# Recognition of a Streptomyces MarR regulator by an antibody Fv

The starting design is an antibody Fv that rests against a largely helical MarR-family DNA-binding transcriptional regulator from Streptomyces. All structures and binding effects described here are computed, not measured.

Target: MEKERPIGYWLKHLHNLLEDQLETTLADHSVSRRHWQVLNSLAREPHDEAALRTALAPFWEEGAPTLEASLGELTGRGWITQTRGGGPFALTEQGRAVHGALTRQVQRTRAQVLTGVSPDQYTDVVRTLAAMARNVEQALTEGRPEPV

Starting design: VH: QVQLPESGPRLVKPSETLSLTCSVSGESISSSNYLWTWIRQHPGKGLEWIGNIFGKGYTAYSPSLKTRLTISIDTSKNQFYLRLNSATAADTAVYYCARLRVTRSELFPLYGRNLVWGQGTTVTVSS VL: DIVMTQSPLSLPVTPGEPASISCRSSQSLLNFLFIDNLDWYLQKPGQSPQLLIYLVLINGSGVPDRFSGSGSGTYFTLKISRVEAEDVGVYYCMQITQLRWTFGQGTKVEIK

The two are predicted to dock like this:
């Protein structure tokens, strides 16, 4: 019987696999992560460019395409429109259809990831990981060196 | 340990500007990982989000308050501010400042575990 | 915009008995890869709100095991297995984004 790999291996491996799944799903529709973020924000309600900047600011990496470029590409595809000259952006009917298709594909991926995992098992895993994270956070705070 | 005392006038006359300060102690307000927030609670009623600021200028405001509302930050004083113009009696409430840790991962969205609340300050708007 | 609807709005309880509060959202709160970002807060009389449950399932630091959360998508439940006198106050469900914070109306829990 082979020894099981440690939890650190599985945490890193699963995280990377989930990121790769998202990228693959988006790529199948020629959608970048930035396009996806804009579509998600607009699926909830229309927003002007300033609101979109606020929504996406935590996720924006240096070197990523500008928000202006992403809006231009999505507009050119007919997925979003800016109402009333300089007003808020909104999803078009076609844009809602694309966003819905992507959402359903992500939901299918979720179901596949959870194959053979009962709701109770899922809950236990989440609570266990949270407890471990809490312990590490506490240790890092308590182990901080005192000035000499 | 982060603390968020609120301060400002407790009585505001109608039509004047309601101005509050949240003073941040125990860490720097200039961190790029926090959302700085104002929330209020009217007498006998539930919680109402007012708005927030992320970074140096990314603001979001409650639609019902947007036309009267400004939230700003002063990193040199380690403070952020609420200004609500044209105050009315309907603005009488307990005002809380709050801080929320923001992650850069869509896998780990905003969560309330890192939400820190101030103690609250009561502001009365009356003549 | 997301609307959060709590039920009941008033919940008289007897100490030692179970209690349950529901929260329904007008849109799914399920984020990317099955993360529901729904929190529960308790505001005791005269105090600031305090975290009870985050991410639907996880008790905040120091929160007793008699509190538990469940649900997904648009429907969520907070349960208290045995109510104690110190559990009185107003319970809120809450959802947060960078553009909107949305609270339920609150459920006032009080001793019968």
């Amino acid at each position: 019987m082979e020894k099981e790999r440690p939890i650190g291996y599985w945490l890193k491996h699963l995280h990377n696999l989930l990121e790769d799944q998202l990228e693959t799903t988006l790529a199948d529709h020629s959608v970048s992560r930035r396009h996806w973020q804009v579509l998600n924000s607009l699926a909830r309600e229309p927003h002007d460019e300033a609101a979109l900047r606020t929504a996406l600011a935590p996720f924006w990496e240096e070197g990523a395409p500008t928000l202006e470029a992403s809006l231009g590409e999505l507009t050119g595809r007919g997925w979003i429109t800016q109402t009333r000259g300089g007003g808020p952006f909104a999803l078009t009917e076609q844009g809602r259809a694309v966003h819905g298709a992507l959402t359903r594909q992500v939901q299918r991926t979720r179901a596949q990831v959870l194959t053979g995992v009962s709701p109770d098992q899922y809950t236990d895993v989440v609570r266990t990981l949270a407890a471990m994270a809490r312990n590490v956070e506490q240790a890092l705070t308590e182990g901080r060196p005192e000035p000499v | 340990q982060v603390q968020l005392p609120e301060s400002g006038p407790r009585l505001v006359k109608p039509s004047e500007t309601l101005s509050l300060t949240c003073s941040v102690s125990g860490e720097s307000i200039s961190s790029s990982n926090y959302l700085w927030t104002w929330i209020r609670q009217h007498p006998g009623k539930g919680l109402e989000w007012i708005g927030n600021i992320f970074g140096k200028g990314y603001t979001a405001y409650s639609p019902s308050l947007k036309t009267r509302l400004t939230i700003s930050i002063d990193t040199s004083k380690n403070q952020f501010y609420l200004r609500l113009n044209s105050a009315t009696a309907a603005d009488t409430a307990v005002y809380y400042c709050a801080r929320l840790r923001v992650t850069r991962s869509e896998l780990f969205p905003l969560y309330g575990r890192n939400l820190v609340w101030g103690q609250g300050t009561t502001v009365t708007v009356s003549s | 915009d997301i609307v959060m609807t709590q039920s009941p709005l008033s919940l008289p309880v007897t100490p030692g008995e179970p209690a349950s509060i529901s929260c329904r959202s007008s849109q799914s709160l399920l984020n990317f890869l099955f993360i529901d970002n729904l929190d529960w807060y308790l505001q005791k009389p005269g105090q600031s709100p305090q975290l009870l449950i985050y991410l639907v399932l996880i008790n905040g630091s120091g929160v007793p095991d008699r509190f538990s959360g469940s649900g997904s998508g648009t429907y969520f439940t907070l349960k208290i297995s045995r109510v104690e006198a110190e559990d009185v106050g107003v319970y809120y469900c809450m959802q947060i984004t960078q553009l909107r914070w949305t609270f339920g109306q609150g459920t006032k829990v009080e001793i019968k």

Binder residues are marked HC (heavy chain) or LC (light chain), and unmarked residues belong to the target. Numbering is sequential along each chain.

CDR-H2 and CDR-L3 cover the stretch from His47 to Pro58, while CDR-H3 forms salt bridges with Arg33 and Glu137. CDR-L1 lies against Leu18, Leu22 and Arg110, and CDR-L2 follows the helix bearing Val126 and Arg134.

## CDR-H3 and the light-chain contacts

In round 1, when HC S105G + LC Y54W is introduced, the predicted complex is weaker. Neither serine nor glycine at HC 105 keeps a steady contact, and the bulkier tryptophan loses the slight touch of LC Tyr54 on Arg134. The pose shifts, trading the Glu137 salt bridge for new CDR-H3 packing. Either substitution could be responsible.

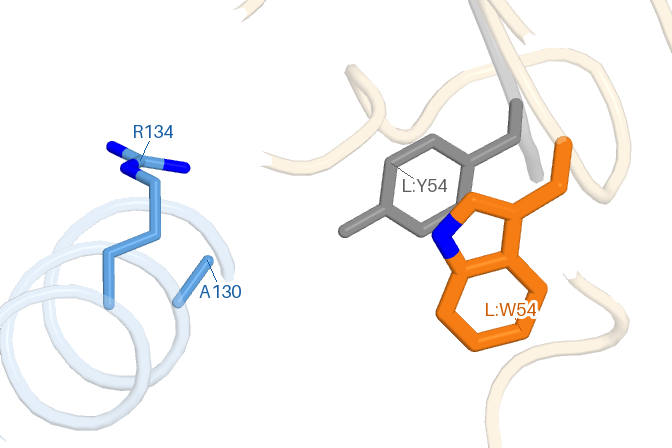
LC Y54W near Ala130 and Arg134, with the old side chain gray, the new one orange and target residues blue. Dashes in these pictures mark polar contacts in a single prediction; a bond that most other predictions lack is treated as absent in the text.

In round 2, HC R104T + LC L30F seems to leave predicted complex formation about the same. HC Thr104 gives up the arginine's hydrogen bond to the Pro58 backbone, while LC Phe30 packs against Gln107, which leucine only grazed. Loss and gain may cancel, and the starting design remains the running best.

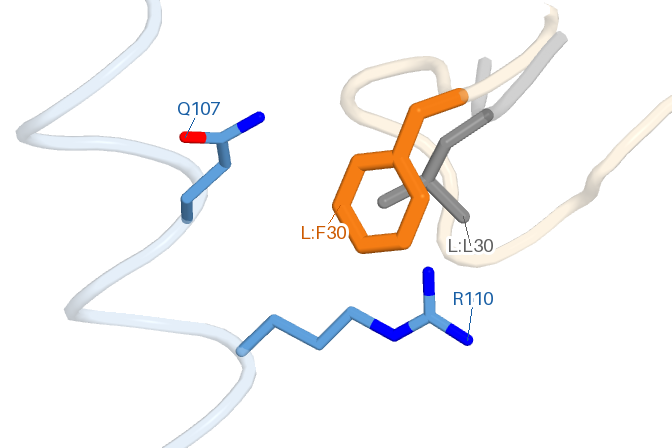
LC L30F beside Gln107 and Arg110.

Round 3's variant, HC F54W + LC L57M, is expected to bind far less tightly than the running best. HC Phe54 had rested on Ala57 and Pro58, and LC Leu57 on Val126. A larger ring or a more flexible chain might fit these surfaces poorly, but no reliable pose emerges to show it.

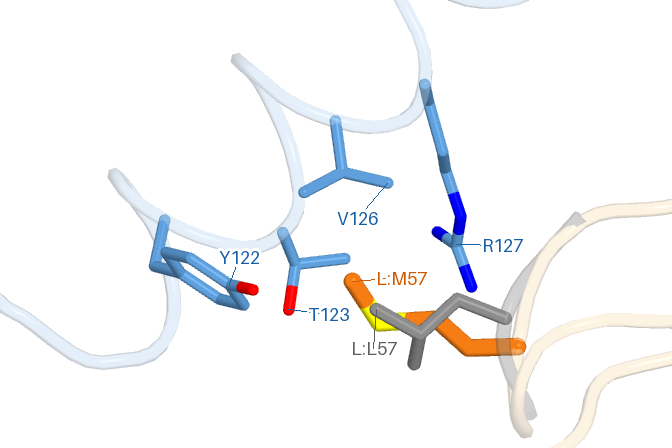
LC L57M laid onto the earlier pose, near Tyr122, Thr123, Val126 and Arg127.

When round 4 introduces HC R104L + LC F32Y, the predicted complex is much weaker. Leucine has no side-chain donor for the Pro58 backbone, and tyrosine adds a hydroxyl to a ring that had packed on Leu22. The placement is too uncertain to assign a cause.

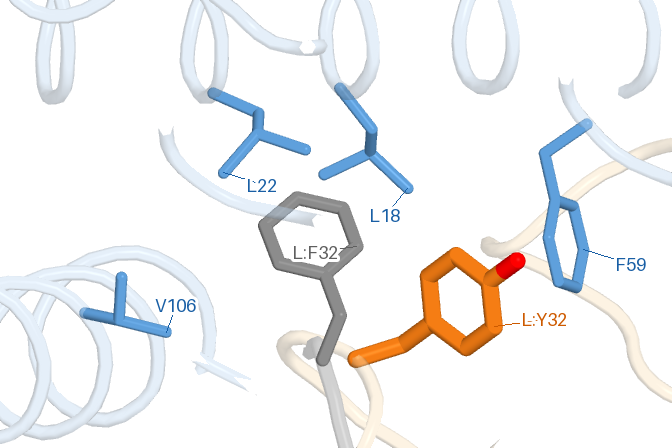
LC F32Y among Leu18, Leu22, Phe59 and Val106.

In round 5, HC E106W + LC L57I seems to favor complex formation in the model, and it becomes the running best. HC Trp106 replaces a salt bridge to Arg33 with packing on Glu19, Leu22, Leu26 and Arg33, plus a hydrogen bond to Glu19. An indole suits such mixed surroundings, offering both a broad nonpolar face and a donor. LC Ile57 keeps the backbone hydrogen bond to Arg127 and extends its packing from Val126 to Thr123 and Arg127. Both may contribute.

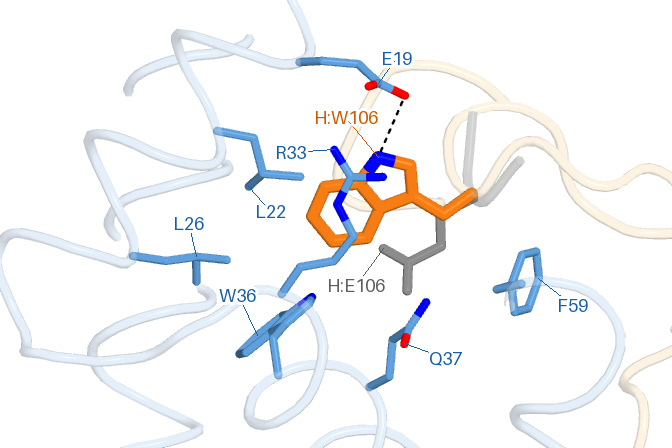
HC E106W among Glu19, Leu22, Leu26, Arg33 and Phe59.

Round 6's variant, HC F108D + LC F32N, may well bind more tightly than the running best, by prediction, and is carried forward. HC Phe108 only brushed His15, and aspartate makes no steady contact. LC Asn32 trades the ring's packing on Leu22, Trp36 and Val106 for a backbone hydrogen bond to Arg110.

Nearby, HC Trp106 leaves Leu22, reaches Arg34 and now bonds to Glu19 through the backbone, while LC Gln27 bonds to the Arg44 backbone. Shedding two rings may let the loops settle differently, though their effects cannot be separated.

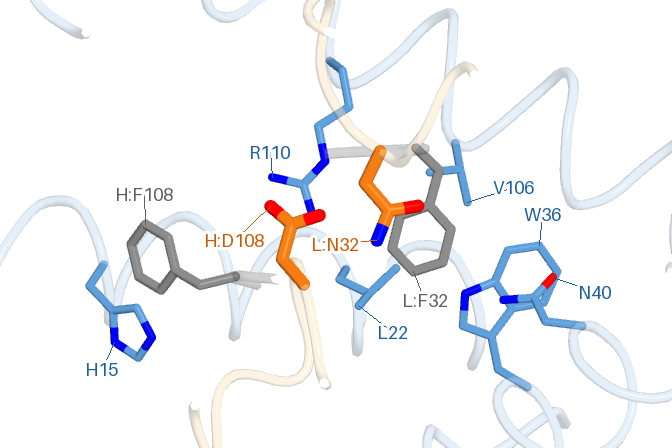
LC F32N + HC F108D, with His15, Leu22, Trp36, Val106 and Arg110.

## The Leu18 helix and the surface around Pro58

When round 7 introduces HC R104L + HC L107F, the predicted complex is far weaker and has no dependable pose. HC Arg104 had bonded to the Pro58 backbone, and HC Leu107 had nestled against Leu18, Glu19 and Leu22. This is the second such result with HC Leu104. Since threonine was tolerated there, losing the hydrogen bond seems an incomplete explanation.

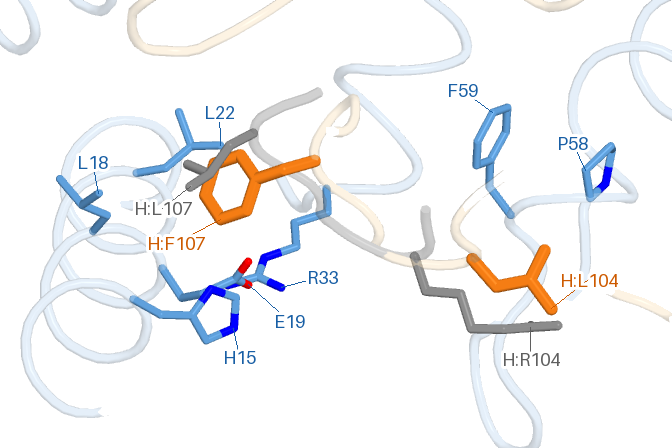
HC R104L + HC L107F, with Leu18, Glu19, Leu22 and Pro58.

In round 8, HC G26Q + LC L99F is predicted to strongly disfavor complex formation. HC 26 stays peripheral, grazing Pro145 instead of Arg144 and Pro147. LC Phe99 retains Thr54 and Ala55 but exchanges His47 and Ala51 for Pro58, while LC Gln98 loses its Pro58 packing and its bond to the Thr54 backbone. A flat ring may suit this recess less well than branched leucine.

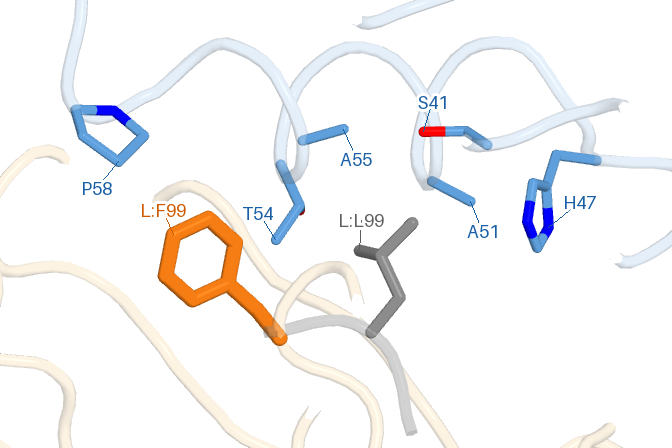
LC L99F among His47, Ala51, Thr54, Ala55 and Pro58.

Round 9's variant, HC F54Y + LC T97A, is expected to bind far less tightly than the running best. HC Tyr54 keeps Ala57 but loses Pro58, and the shorter LC Ala97 scarcely reaches Arg44, on which threonine packed. The bond from LC Gln98 to Thr54 also disappears, suggesting that CDR-L3 is less well seated.

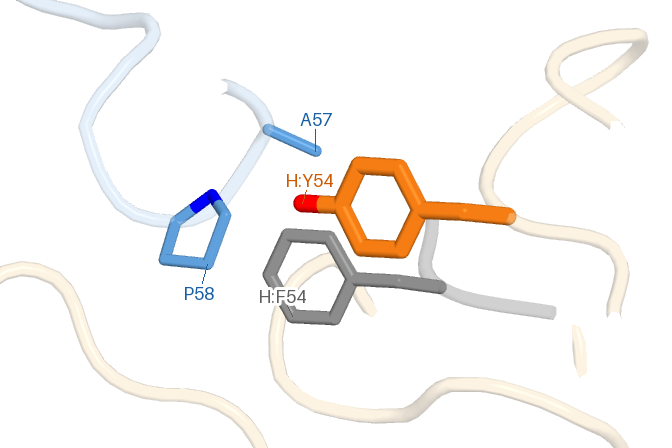
HC F54Y beside Ala57 and Pro58.

When round 10 introduces HC F54Y + HC L107F, the predicted complex is weaker. Both new residues keep their predecessors' partners, so their own contacts do not explain the decline. The effect may be indirect: HC Trp106 moves toward Leu22, losing Arg34, Phe59 and its backbone bond to Glu19.

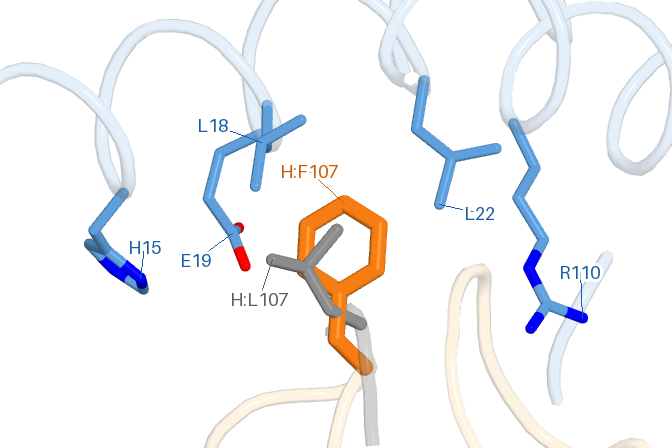
HC L107F against Leu18, Glu19 and Leu22.

In round 11, HC L107F + LC W101L seems to strongly disfavor the modelled complex. HC Phe107 now keeps only Leu22, and HC Trp106 again loses Arg34 and Phe59. The salt bridge between HC Lys66 and Asp48 breaks as LC Gln98 reaches Ser41. Neither residue at LC 101 contacts the target steadily, but tryptophan may support the loops from within.

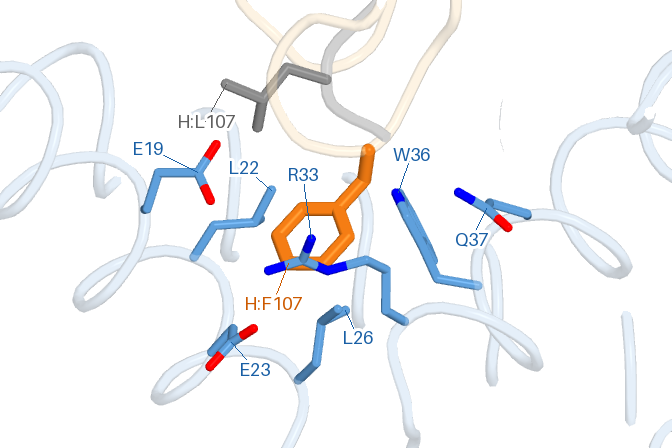
HC L107F, with the old binder laid onto the new pose, near Glu19, Leu22, Leu26 and Arg33.

## The helices from Arg110 to Arg134 and the interface rim

Round 12's variant, LC F34G + LC N59R, is expected to bind far less tightly than the running best. Glycine removes the ring that packed on Arg110, Leu114 and Tyr122, probably leaving that surface uncovered. LC Arg59 gains a backbone hydrogen bond to Arg134, which asparagine only brushed, but it also brings like charges near each other.

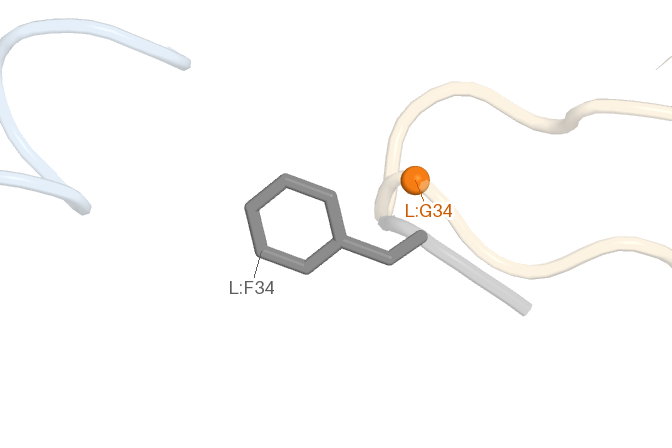
LC F34G, with the old binder laid onto the new pose and no target residue close enough to draw.

When round 13 introduces HC T59P + LC F34G, the predicted complex is far weaker, with no trustworthy pose. HC Thr59 had made a backbone hydrogen bond to Thr54, and proline both restricts the backbone and lacks an amide hydrogen. A second large decline with LC Gly34 suggests that the ring matters, although it is never removed alone.

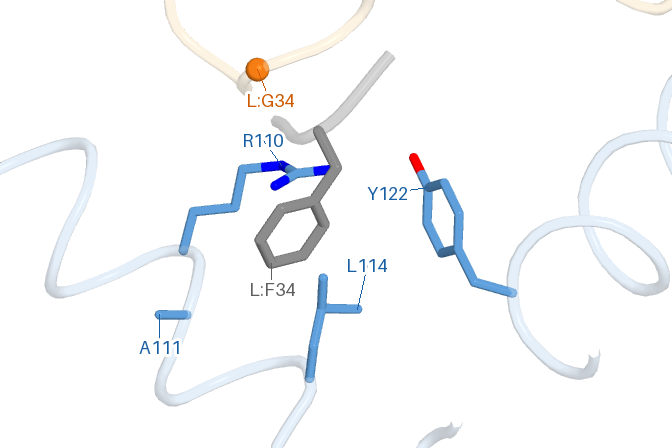
LC F34G near Arg110, Leu114 and Tyr122.

In round 14, HC E27D + LC Y54S seems to disfavor the modelled complex. HC 27 merely swaps a glancing contact with Arg144 for one with Thr141. LC Tyr54 hydrogen-bonds to Arg134 in the running best, whereas the short serine makes no steady contact. HC Arg101 gains a salt bridge to Glu137, but HC Trp106 again loses Arg34 and Phe59. Together with round 1, this hints that tyrosine's combination of reach and hydroxyl suits LC 54.

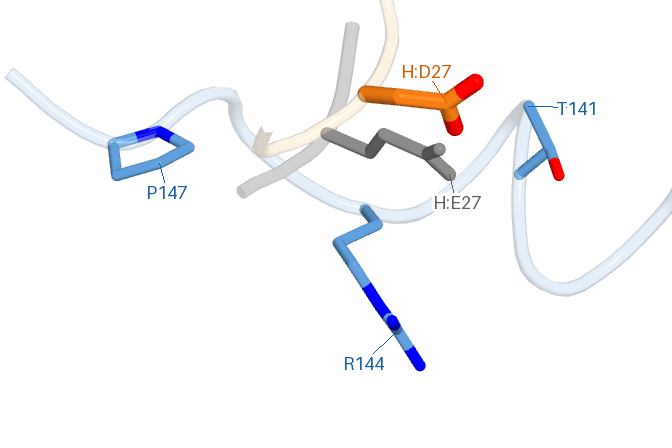
HC E27D near Thr141, Arg144 and Pro147.

## The interface as a whole

The best design is that of round 6, carrying HC E106W + HC F108D + LC F32N + LC L57I. It is predicted to bind far better than the start, with moderate confidence in the modelled interface.

Final design: VH: QVQLPESGPRLVKPSETLSLTCSVSGESISSSNYLWTWIRQHPGKGLEWIGNIFGKGYTAYSPSLKTRLTISIDTSKNQFYLRLNSATAADTAVYYCARLRVTRSWLDPLYGRNLVWGQGTTVTVSS VL: DIVMTQSPLSLPVTPGEPASISCRSSQSLLNNLFIDNLDWYLQKPGQSPQLLIYLVIINGSGVPDRFSGSGSGTYFTLKISRVEAEDVGVYYCMQITQLRWTFGQGTKVEIK

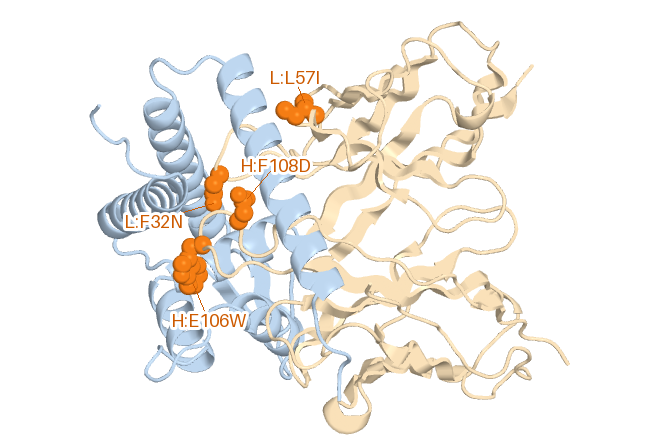
The final complex, with the target pale blue, the binder pale orange and side chains that differ from the start as orange spheres.

Because substitutions came in pairs, each preference is an inference. In CDR-H3, the predictions favor a large aromatic at HC 106, spanning Glu19, Arg33, Arg34 and Phe59, beside leucine at HC 107 on the Leu18 helix. Around Pro58 they favor phenylalanine at HC 54, leucine at LC 99 and the backbone bond of HC Thr59, with LC Thr97 resting on Arg44.

Along the helices from Arg110 to Arg134, the preferred residues are an aromatic at LC 34, a branched aliphatic at LC 57 and tyrosine at LC 54. Small polar residues fare well together at LC 32 and HC 108. The predictions argue against larger rings at HC 54, against phenylalanine at HC 107 or LC 99, and against leucine at HC 104 or LC 101, proline at HC 59 and glycine at LC 34.